Engineer: The target is the anaerobic ribonucleoside-triphosphate reductase-activating protein from Bacillota: MRLSGIIDESIVDGPGIRMTIFFQGCTHNCYKCHNPETHSFTGGKEYDLEYVDKKLADSPYLDGVTFSGGDPLDNPESALEIAKLVKEKYNLNLWIYTGYTFEEILEKSKNNKIYLDIFSLTDVLVDGPFVNNLRDLSLLYRGSTNQRIIDVKQSLKTNSIVTLNY

The starting design is an 82-residue minibinder: RRRFYPAQVLSTSVVVAIEDGGALQFFEQDGRLYVRQAGMMPTPFTRELAEELGLDDEEFEDLLDIVAENSPEAREVVAELR

Computed backbone of the complex, before any changes:
């Protein structure tokens, strides 16, 4: 799997102490993207699942794992593989940052089941592209005001967007 | 103007809270100071980046003060950034 990097300890990418995994590759055309080095599908480094597994095993203090980078959902096979590890082996809370909207992912899932498989393992989705004109450093767990913090399980259950307030 | 507070000192980084809001994570690596916010990769913290983030000169200096006070390994690079 191709990743841009891993932050071992973060409290800025969701509640508690989290490992943040940055996926390589992005199809979005964000003006002034904050992760420009993650756009190429050929950049970053090749990591195997055993490397991620060992890092999680060495980190019993974690409250969760956050996926970001380019877009984890432009690498859905790798995202699902790591999400299974995070949820099924380590039972950790999972947050995903994506430039897609929740609605766009539901639409994609009609033609590829992998997106609902990922959503079934995801606690929170931070959806929407970073928009530089809407940047606000006072936002917690978001970069710009257009982004939403979505409770994935409740949103699927109610067939409506259920957001979280922080 | 925005006020900043040290929120957490992690093993290799300092997290600075923004009054009524978000947070920034700072760490030193290879003689550079890096910063990140929610969802972002680390980026070298410079006056140019601070301008892009919408920080004024006073806010930039306030952040550097907090980082230097809470991260001994960052003190040299902070001095270079002033």
């Amino acid at each position: 799997m191709r990743l841009s990097g891993i932050i071992d300890e973060s409290i800025v990418d969701g509640p508690g102490i989290r490992m943040t995994i940055f996926f390589q590759g992005c199809t979005h055309n964000c003006y002034k993207c904050h992760n420009p080095e993650t756009h190429s599908f050929t950049g970053g480094k090749e990591y195997d699942l055993e490397y991620v597994d060992k890092k999680l095993a060495d980190s019993p203090y974690l409250d969760g794992v956050t996926f970001s980078g380019g877009d984890p959902l432009d690498n859905p096979e790798s995202a699902l593989e790591i999400a299974k590890l995070v949820k099924e082996k380590y039972n950790l809370n999972l947050w995903i940052y994506t430039g897609y909207t929740f609605e766009e992912i539901l639409e994609k899932s009609k033609n590829n089941k992998i997106y609902l498989d990922i959503f079934s393992l995801t606690d929170v989705l931070v959806d929407g592209p970073f928009v530089n004109n809407l940047r606000d450093l006072s936002l917690l767990y978001r970069g710009s005001t257009n982004q939403r913090i979505i409770d994935v399980k409740q949103s699927l259950k109610t067939n409506s967007i259920v957001t979280l307030n922080y | 103007r925005r006020r900043f507070y040290p929120a957490q000192v992690l093993s290799t980084s300092v997290v600075v809270a923004i009054e009524d809001g978000g947070a920034l994570q700072f760490f030193e690596q290879d003689g550079r100071l890096y910063v990140r916010q929610a969802g972002m990769m680390p980026t070298p913290f410079t006056r140019e980046l601070a301008e892009e983030l919408g920080l004024d000169d006073e806010e930039f200096e306030d952040l550097l003060d907090i980082v230097a006070e809470n991260s001994p390994e960052a003190r040299e690079v902070v001095a270079e950034l002033r």

What is the site like?

Analyst: It is mostly target loops, including E9 to D13 and R135 to G143, with nearby strands and helices. The binder meets it with several strands, a helix and a loop spanning positions 37 to 42. All structures and binding changes here are computed predictions, not observations.

Engineer: The first trial changes the binder's V to I at position 15, R to W at 36 and Q to I at 37. What happens?

Analyst: The calculation has no real preference, so the start remains the current lead. Binder I15 touches target I11 as valine did. On a strand, W36 trades arginine's salt bridge with target D13 for a hydrogen bond and spreads over V12, T20 and F22. Binder I37 gives up a hydrogen bond to target R135 and rests on L137. The pose shifts, and added packing may offset the lost polar contacts.

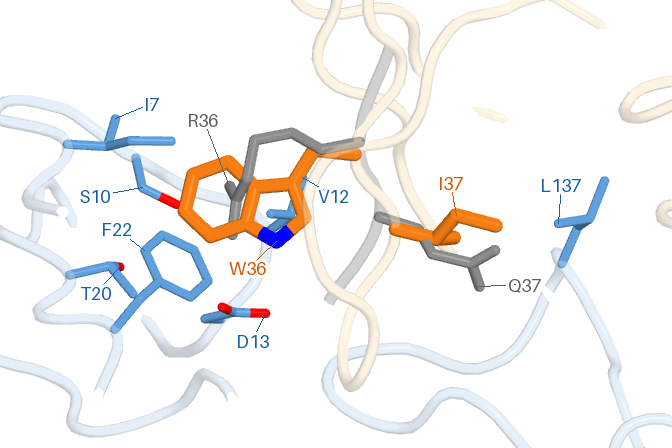
Substitutions R to W at 36 and Q to I at 37 near target D13, F22 and L137, with old side chains gray, new ones orange and target residues blue. Here and below, any dashes link polar atoms that lie close in one sampled model; only those that persist from model to model count as bonds in the text.

Engineer: What about Q to V at position 8, L to D at 10 and V to W at 15?

Analyst: That set is disfavored. These strand positions face the target's E9 to V12 loop. Binder W15 covers more of it, but V8 loses target I11, and D10 only grazes E9, whose like charge may repel it. The binder shifts, and its S11 and Q25 lose their hydrogen bonds to target E9.

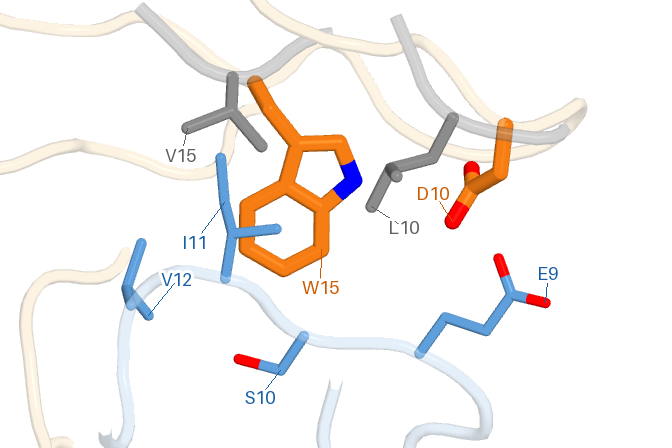
Substitutions V to W at 15 and L to D at 10, with target E9, S10, I11 and V12.

Engineer: And G to Y at position 22 with A to W at 38?

Analyst: The calculation strongly disfavors them and cannot place the binder reliably. In the current lead, G22 makes backbone hydrogen bonds with target L137 and S138, while A38 sits against target Y141 and R142. Either spot may lack room for a large ring, but there are no trustworthy new contacts to check.

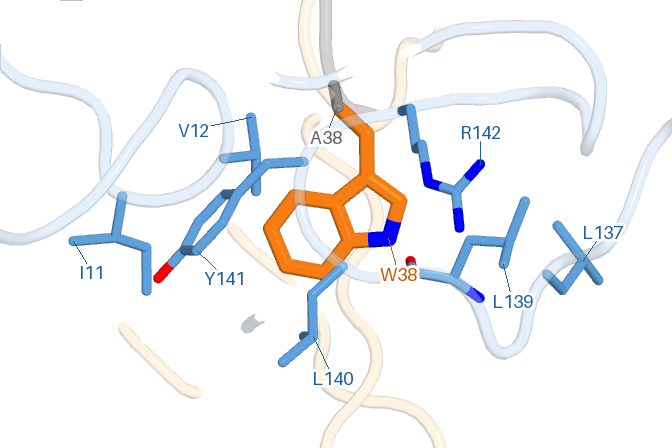
Substitution A to W at 38, with target L140, Y141 and R142.

Engineer: Next is L to I at position 24, A to H at 38 and G to A at 39.

Analyst: This trial is disfavored. Binder I24 loses leucine's faint contacts. In the loop, H38 adds hydrogen bonds to the backbone of target R142 and G143, A39 keeps glycine's backbone bonds, and both reach target Y97. Yet the binder's S11 bond to target E9 and its G22 bond to target L137 disappear. A bulkier loop may disturb these anchors elsewhere.

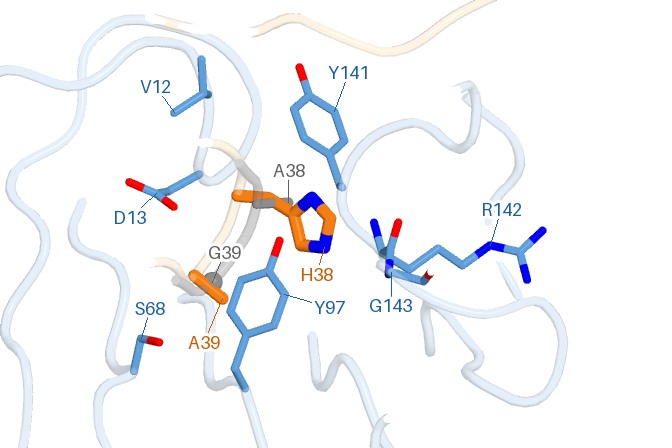
Substitutions A to H at 38 and G to A at 39, with target D13, Y97, R142 and G143.

Engineer: How does Q to R at position 8 fare with L to W at 24?

Analyst: The pair is disfavored by the calculation. Binder R8 lies on target I11, as glutamine did, and W24 firms up a weak contact with target L137. However, binder L55 leaves that leucine, and the hydrogen bonds from binder S11 to target E9 and binder Q37 to target R135 go. Tryptophan may crowd its neighbors, though its effect is not isolated.

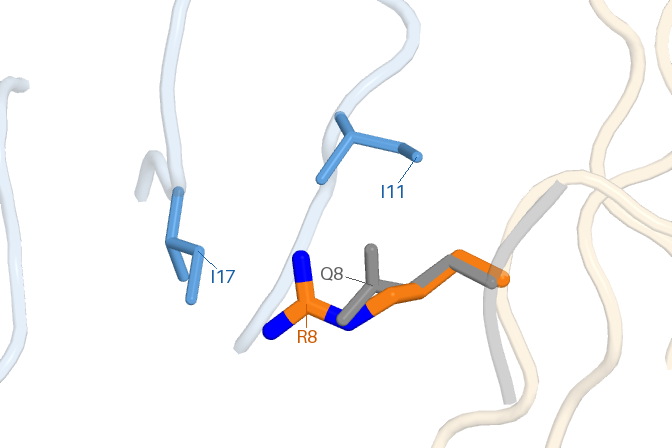
Substitution Q to R at 8, with target I11 and I17.

Engineer: Take Q to M at position 37 and M to Q at 40, both in the loop.

Analyst: They are neither favored nor disfavored. Binder M37 only brushes target R135, without glutamine's hydrogen bond, while position 40 moves from target H34 to F130. Binder F27 and P42 pick up target F41, which may compensate.

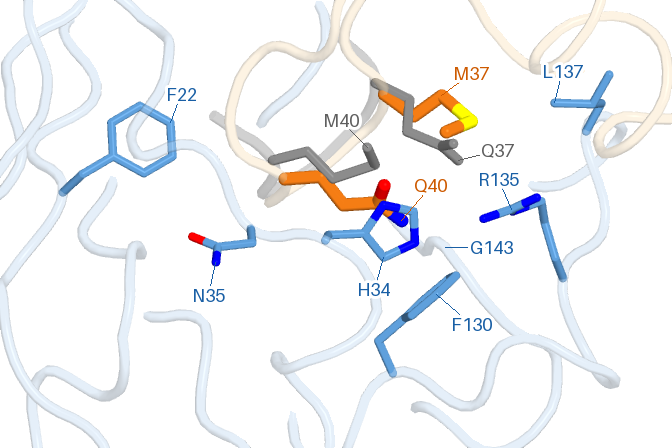
Substitutions M to Q at 40 and Q to M at 37, with target H34, F130 and R135.

Engineer: What comes of L to V at position 10 and A to E at 38?

Analyst: They are heavily disfavored. The shorter binder V10 no longer rests on target E9. Binder E38 reaches target Y97 and hydrogen-bonds to the G143 backbone, but forms no salt bridge with R142. The binder's G22 bond to target L137 and Q37 bond to target R135 are lost. Confining a charge where alanine sat could be costly, and so could shortening position 10.

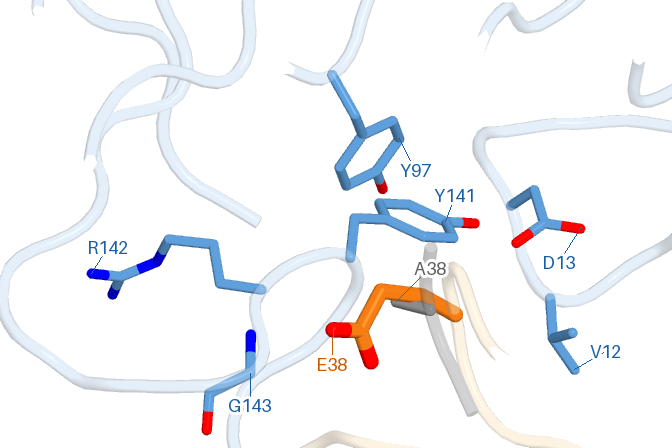
Substitution A to E at 38, with target Y97, Y141, R142 and G143.

Engineer: Now G to K at position 22, L to R at 24 and Q to L at 37.

Analyst: The calculation disfavors this combination. Binder K22 has one bond to the target S138 backbone, where glycine paired with both L137 and S138. Binder R24 hardly meets the target, L37 cannot hydrogen-bond through its side chain to target R135, and binder I18 slips off target L137. The hold on this target loop appears looser.

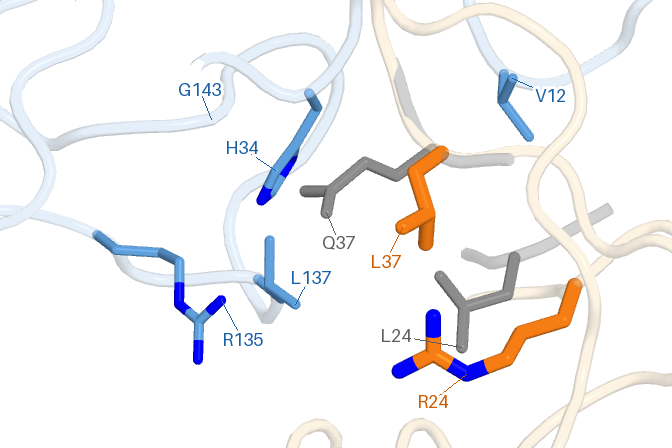
Substitutions Q to L at 37 and L to R at 24, with target V12, R135 and L137.

Engineer: What about Q to E at position 37 and L to M at 53?

Analyst: This pair is favored and becomes the current lead. Glutamate is close to glutamine in shape but negatively charged, so the hydrogen bond to target R135 becomes a salt bridge. In the binder's helix, M53 packs against target R135 and L137 as leucine did. The charge pairing is the likelier explanation, although the substitutions come together.

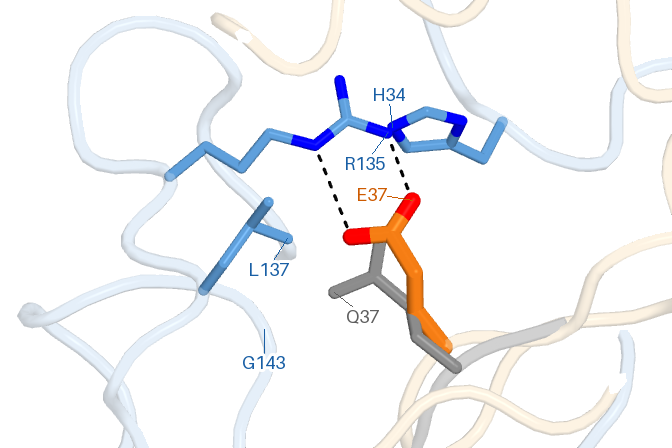
Substitution Q to E at 37, with target R135 and L137.

Engineer: On that design, consider A to V at position 23, L to A at 24 and L to I at 49.

Analyst: The result is sharply disfavored. Binder V23 gains packing against target V12 and L140, but binder L10, S11 and Q25 lose their interactions with target E9. Positions 24 and 49 have little or no target contact before or after, so those leucines may instead support the binder's fold.

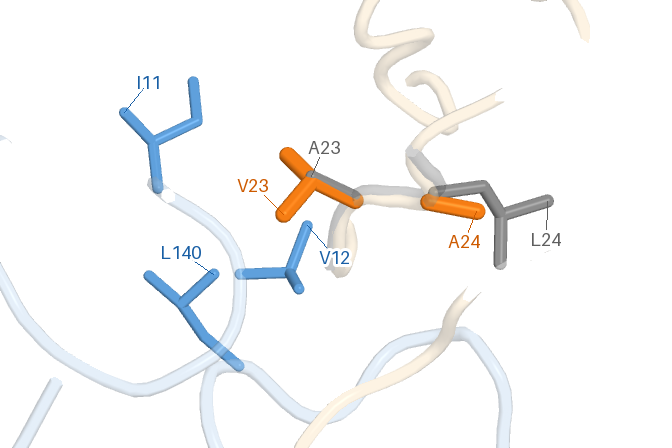
Substitutions A to V at 23 and L to A at 24, with target I11, V12 and L140.

Engineer: And Q to R at position 8, D to E at 20 and Y to W at 34?

Analyst: The calculation favors all three together, and they carry forward in the current lead. The contacts explain little. Binder R8 still lies on target I11, position 20 still skims target S138, and neither ring at 34 steadily meets the target. Binder E37 does add contact with target L137. Since R8 also appears in a disfavored trial, its partners or background evidently matter.

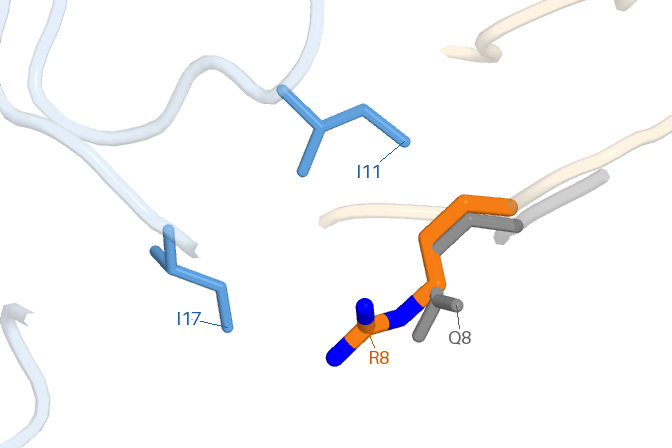
Substitution Q to R at 8, beside target I11 and I17.

Engineer: How about L to Y at position 10 with M to I at 41?

Analyst: Together they are disfavored. Binder Y10 scarcely reaches target E9, and binder S11 and Q25 again lose their bonds to it. In the loop, M41 spans target S4, F22, N35, F41 and G69. Isoleucine keeps F22 and N35 and adds E37, but loses the rest, perhaps because it is shorter and branched.

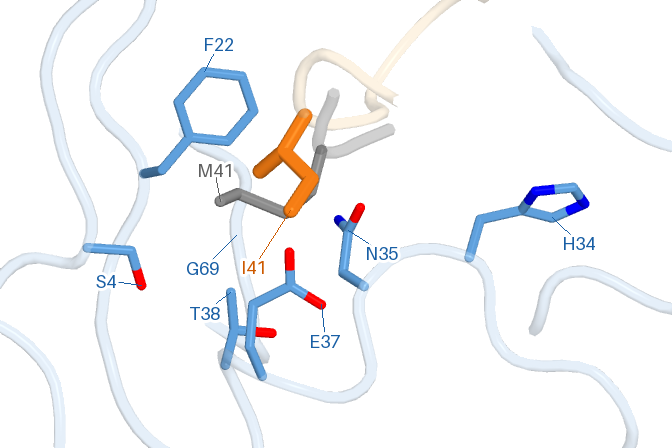
Substitution M to I at 41, with target S4, F22, N35, E37 and G69.

Engineer: Next come R to L at position 3, L to T at 10 and M to F at 40.

Analyst: These too are disfavored by the calculation. Binder F40 adds target H34 to its F130 contact, and binder R8 gains a salt bridge with target E9. But L3 and T10 have no lasting target contact, and binder S11 loses its hydrogen bond to E9. Leucine at 10 may help keep that stretch seated.

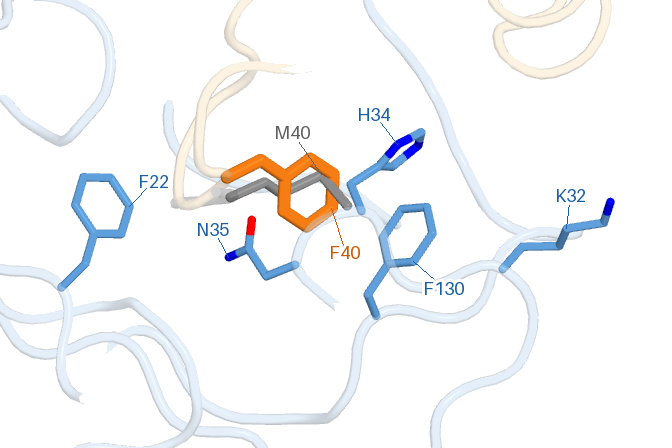
Substitution M to F at 40, with target H34 and F130.

Engineer: What of F to W at position 27 and M to P at 41?

Analyst: The calculation comes out against them. Binder W27 adds only glancing contact with target I7 and F41. Binder P41 abandons methionine's partners for target K32 and T38, and binder G39 loses its backbone bond to target D13. Proline is rigid and lacks a backbone NH, so it may reshape the loop.

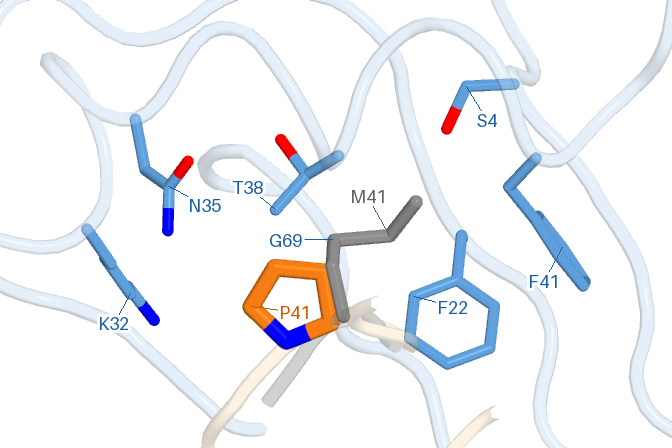
Substitution M to P at 41, with target F22, K32, T38 and G69.

Engineer: And A to L at position 23 with M to Q at 40?

Analyst: They are favored, giving a new current lead. Where alanine hardly reached the target, binder L23 extends from its strand onto the hydrophobic target residues I11, V12 and L140. Binder Q40 keeps target F130 and adds a hydrogen bond to K32. Some contacts with target L137 and S138 go, though binder G22 regains its L137 bond. Both substitutions plausibly help, but Q40 also appears in a neutral trial, and neither is isolated.

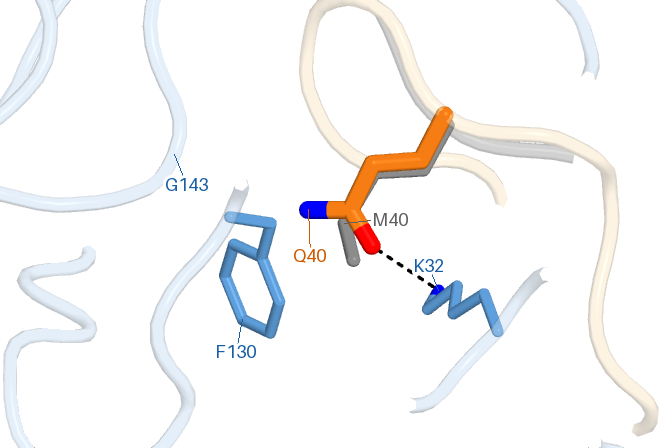
Substitution M to Q at 40, with target K32, F130 and G143.

Engineer: Which design is best overall?

Analyst: That last one, which is strongly favored over the start and has a confidently predicted interface. It carries R8, E20, L23, W34, E37, Q40 and M53: RRRFYPARVLSTSVVVAIEEGGLLQFFEQDGRLWVREAGQMPTPFTRELAEEMGLDDEEFEDLLDIVAENSPEAREVVAELR

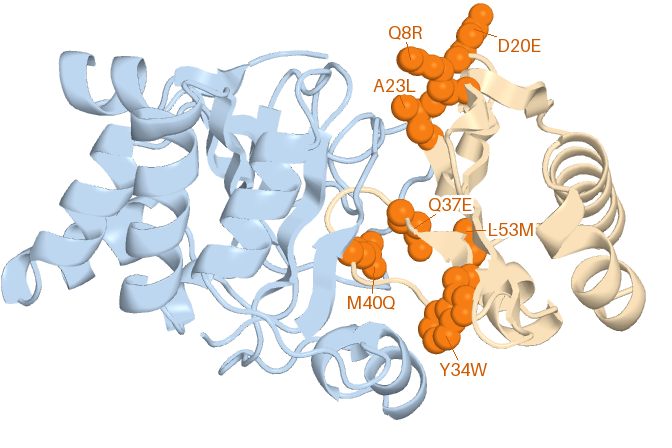
The final complex, with the target pale blue, the binder pale orange and side chains that differ from the start as orange spheres.

Engineer: So what does this target want from a binder?

Analyst: The predictions favor hydrophobic cover for target I11, V12 and L140, supplied by binder V15 and L23, and hydrogen bonds to target E9 from binder S11 and Q25, with leucine kept at 10. They favor an acid at binder 37 facing target R135, and accept glutamine at 40 near target K32. Binder R36 pairs with target D13, though tryptophan there appears in a neutral trial.

The favored designs keep small residues at binder 22, 38 and 39, flexible methionine at 41 and leucine at 24. Every trial that enlarges the small residues or replaces that methionine or leucine is disfavored, always with other substitutions present. Above all, the predictions argue against gaining a local contact at the cost of the hydrogen bonds to target E9 and the L137 to S138 backbone.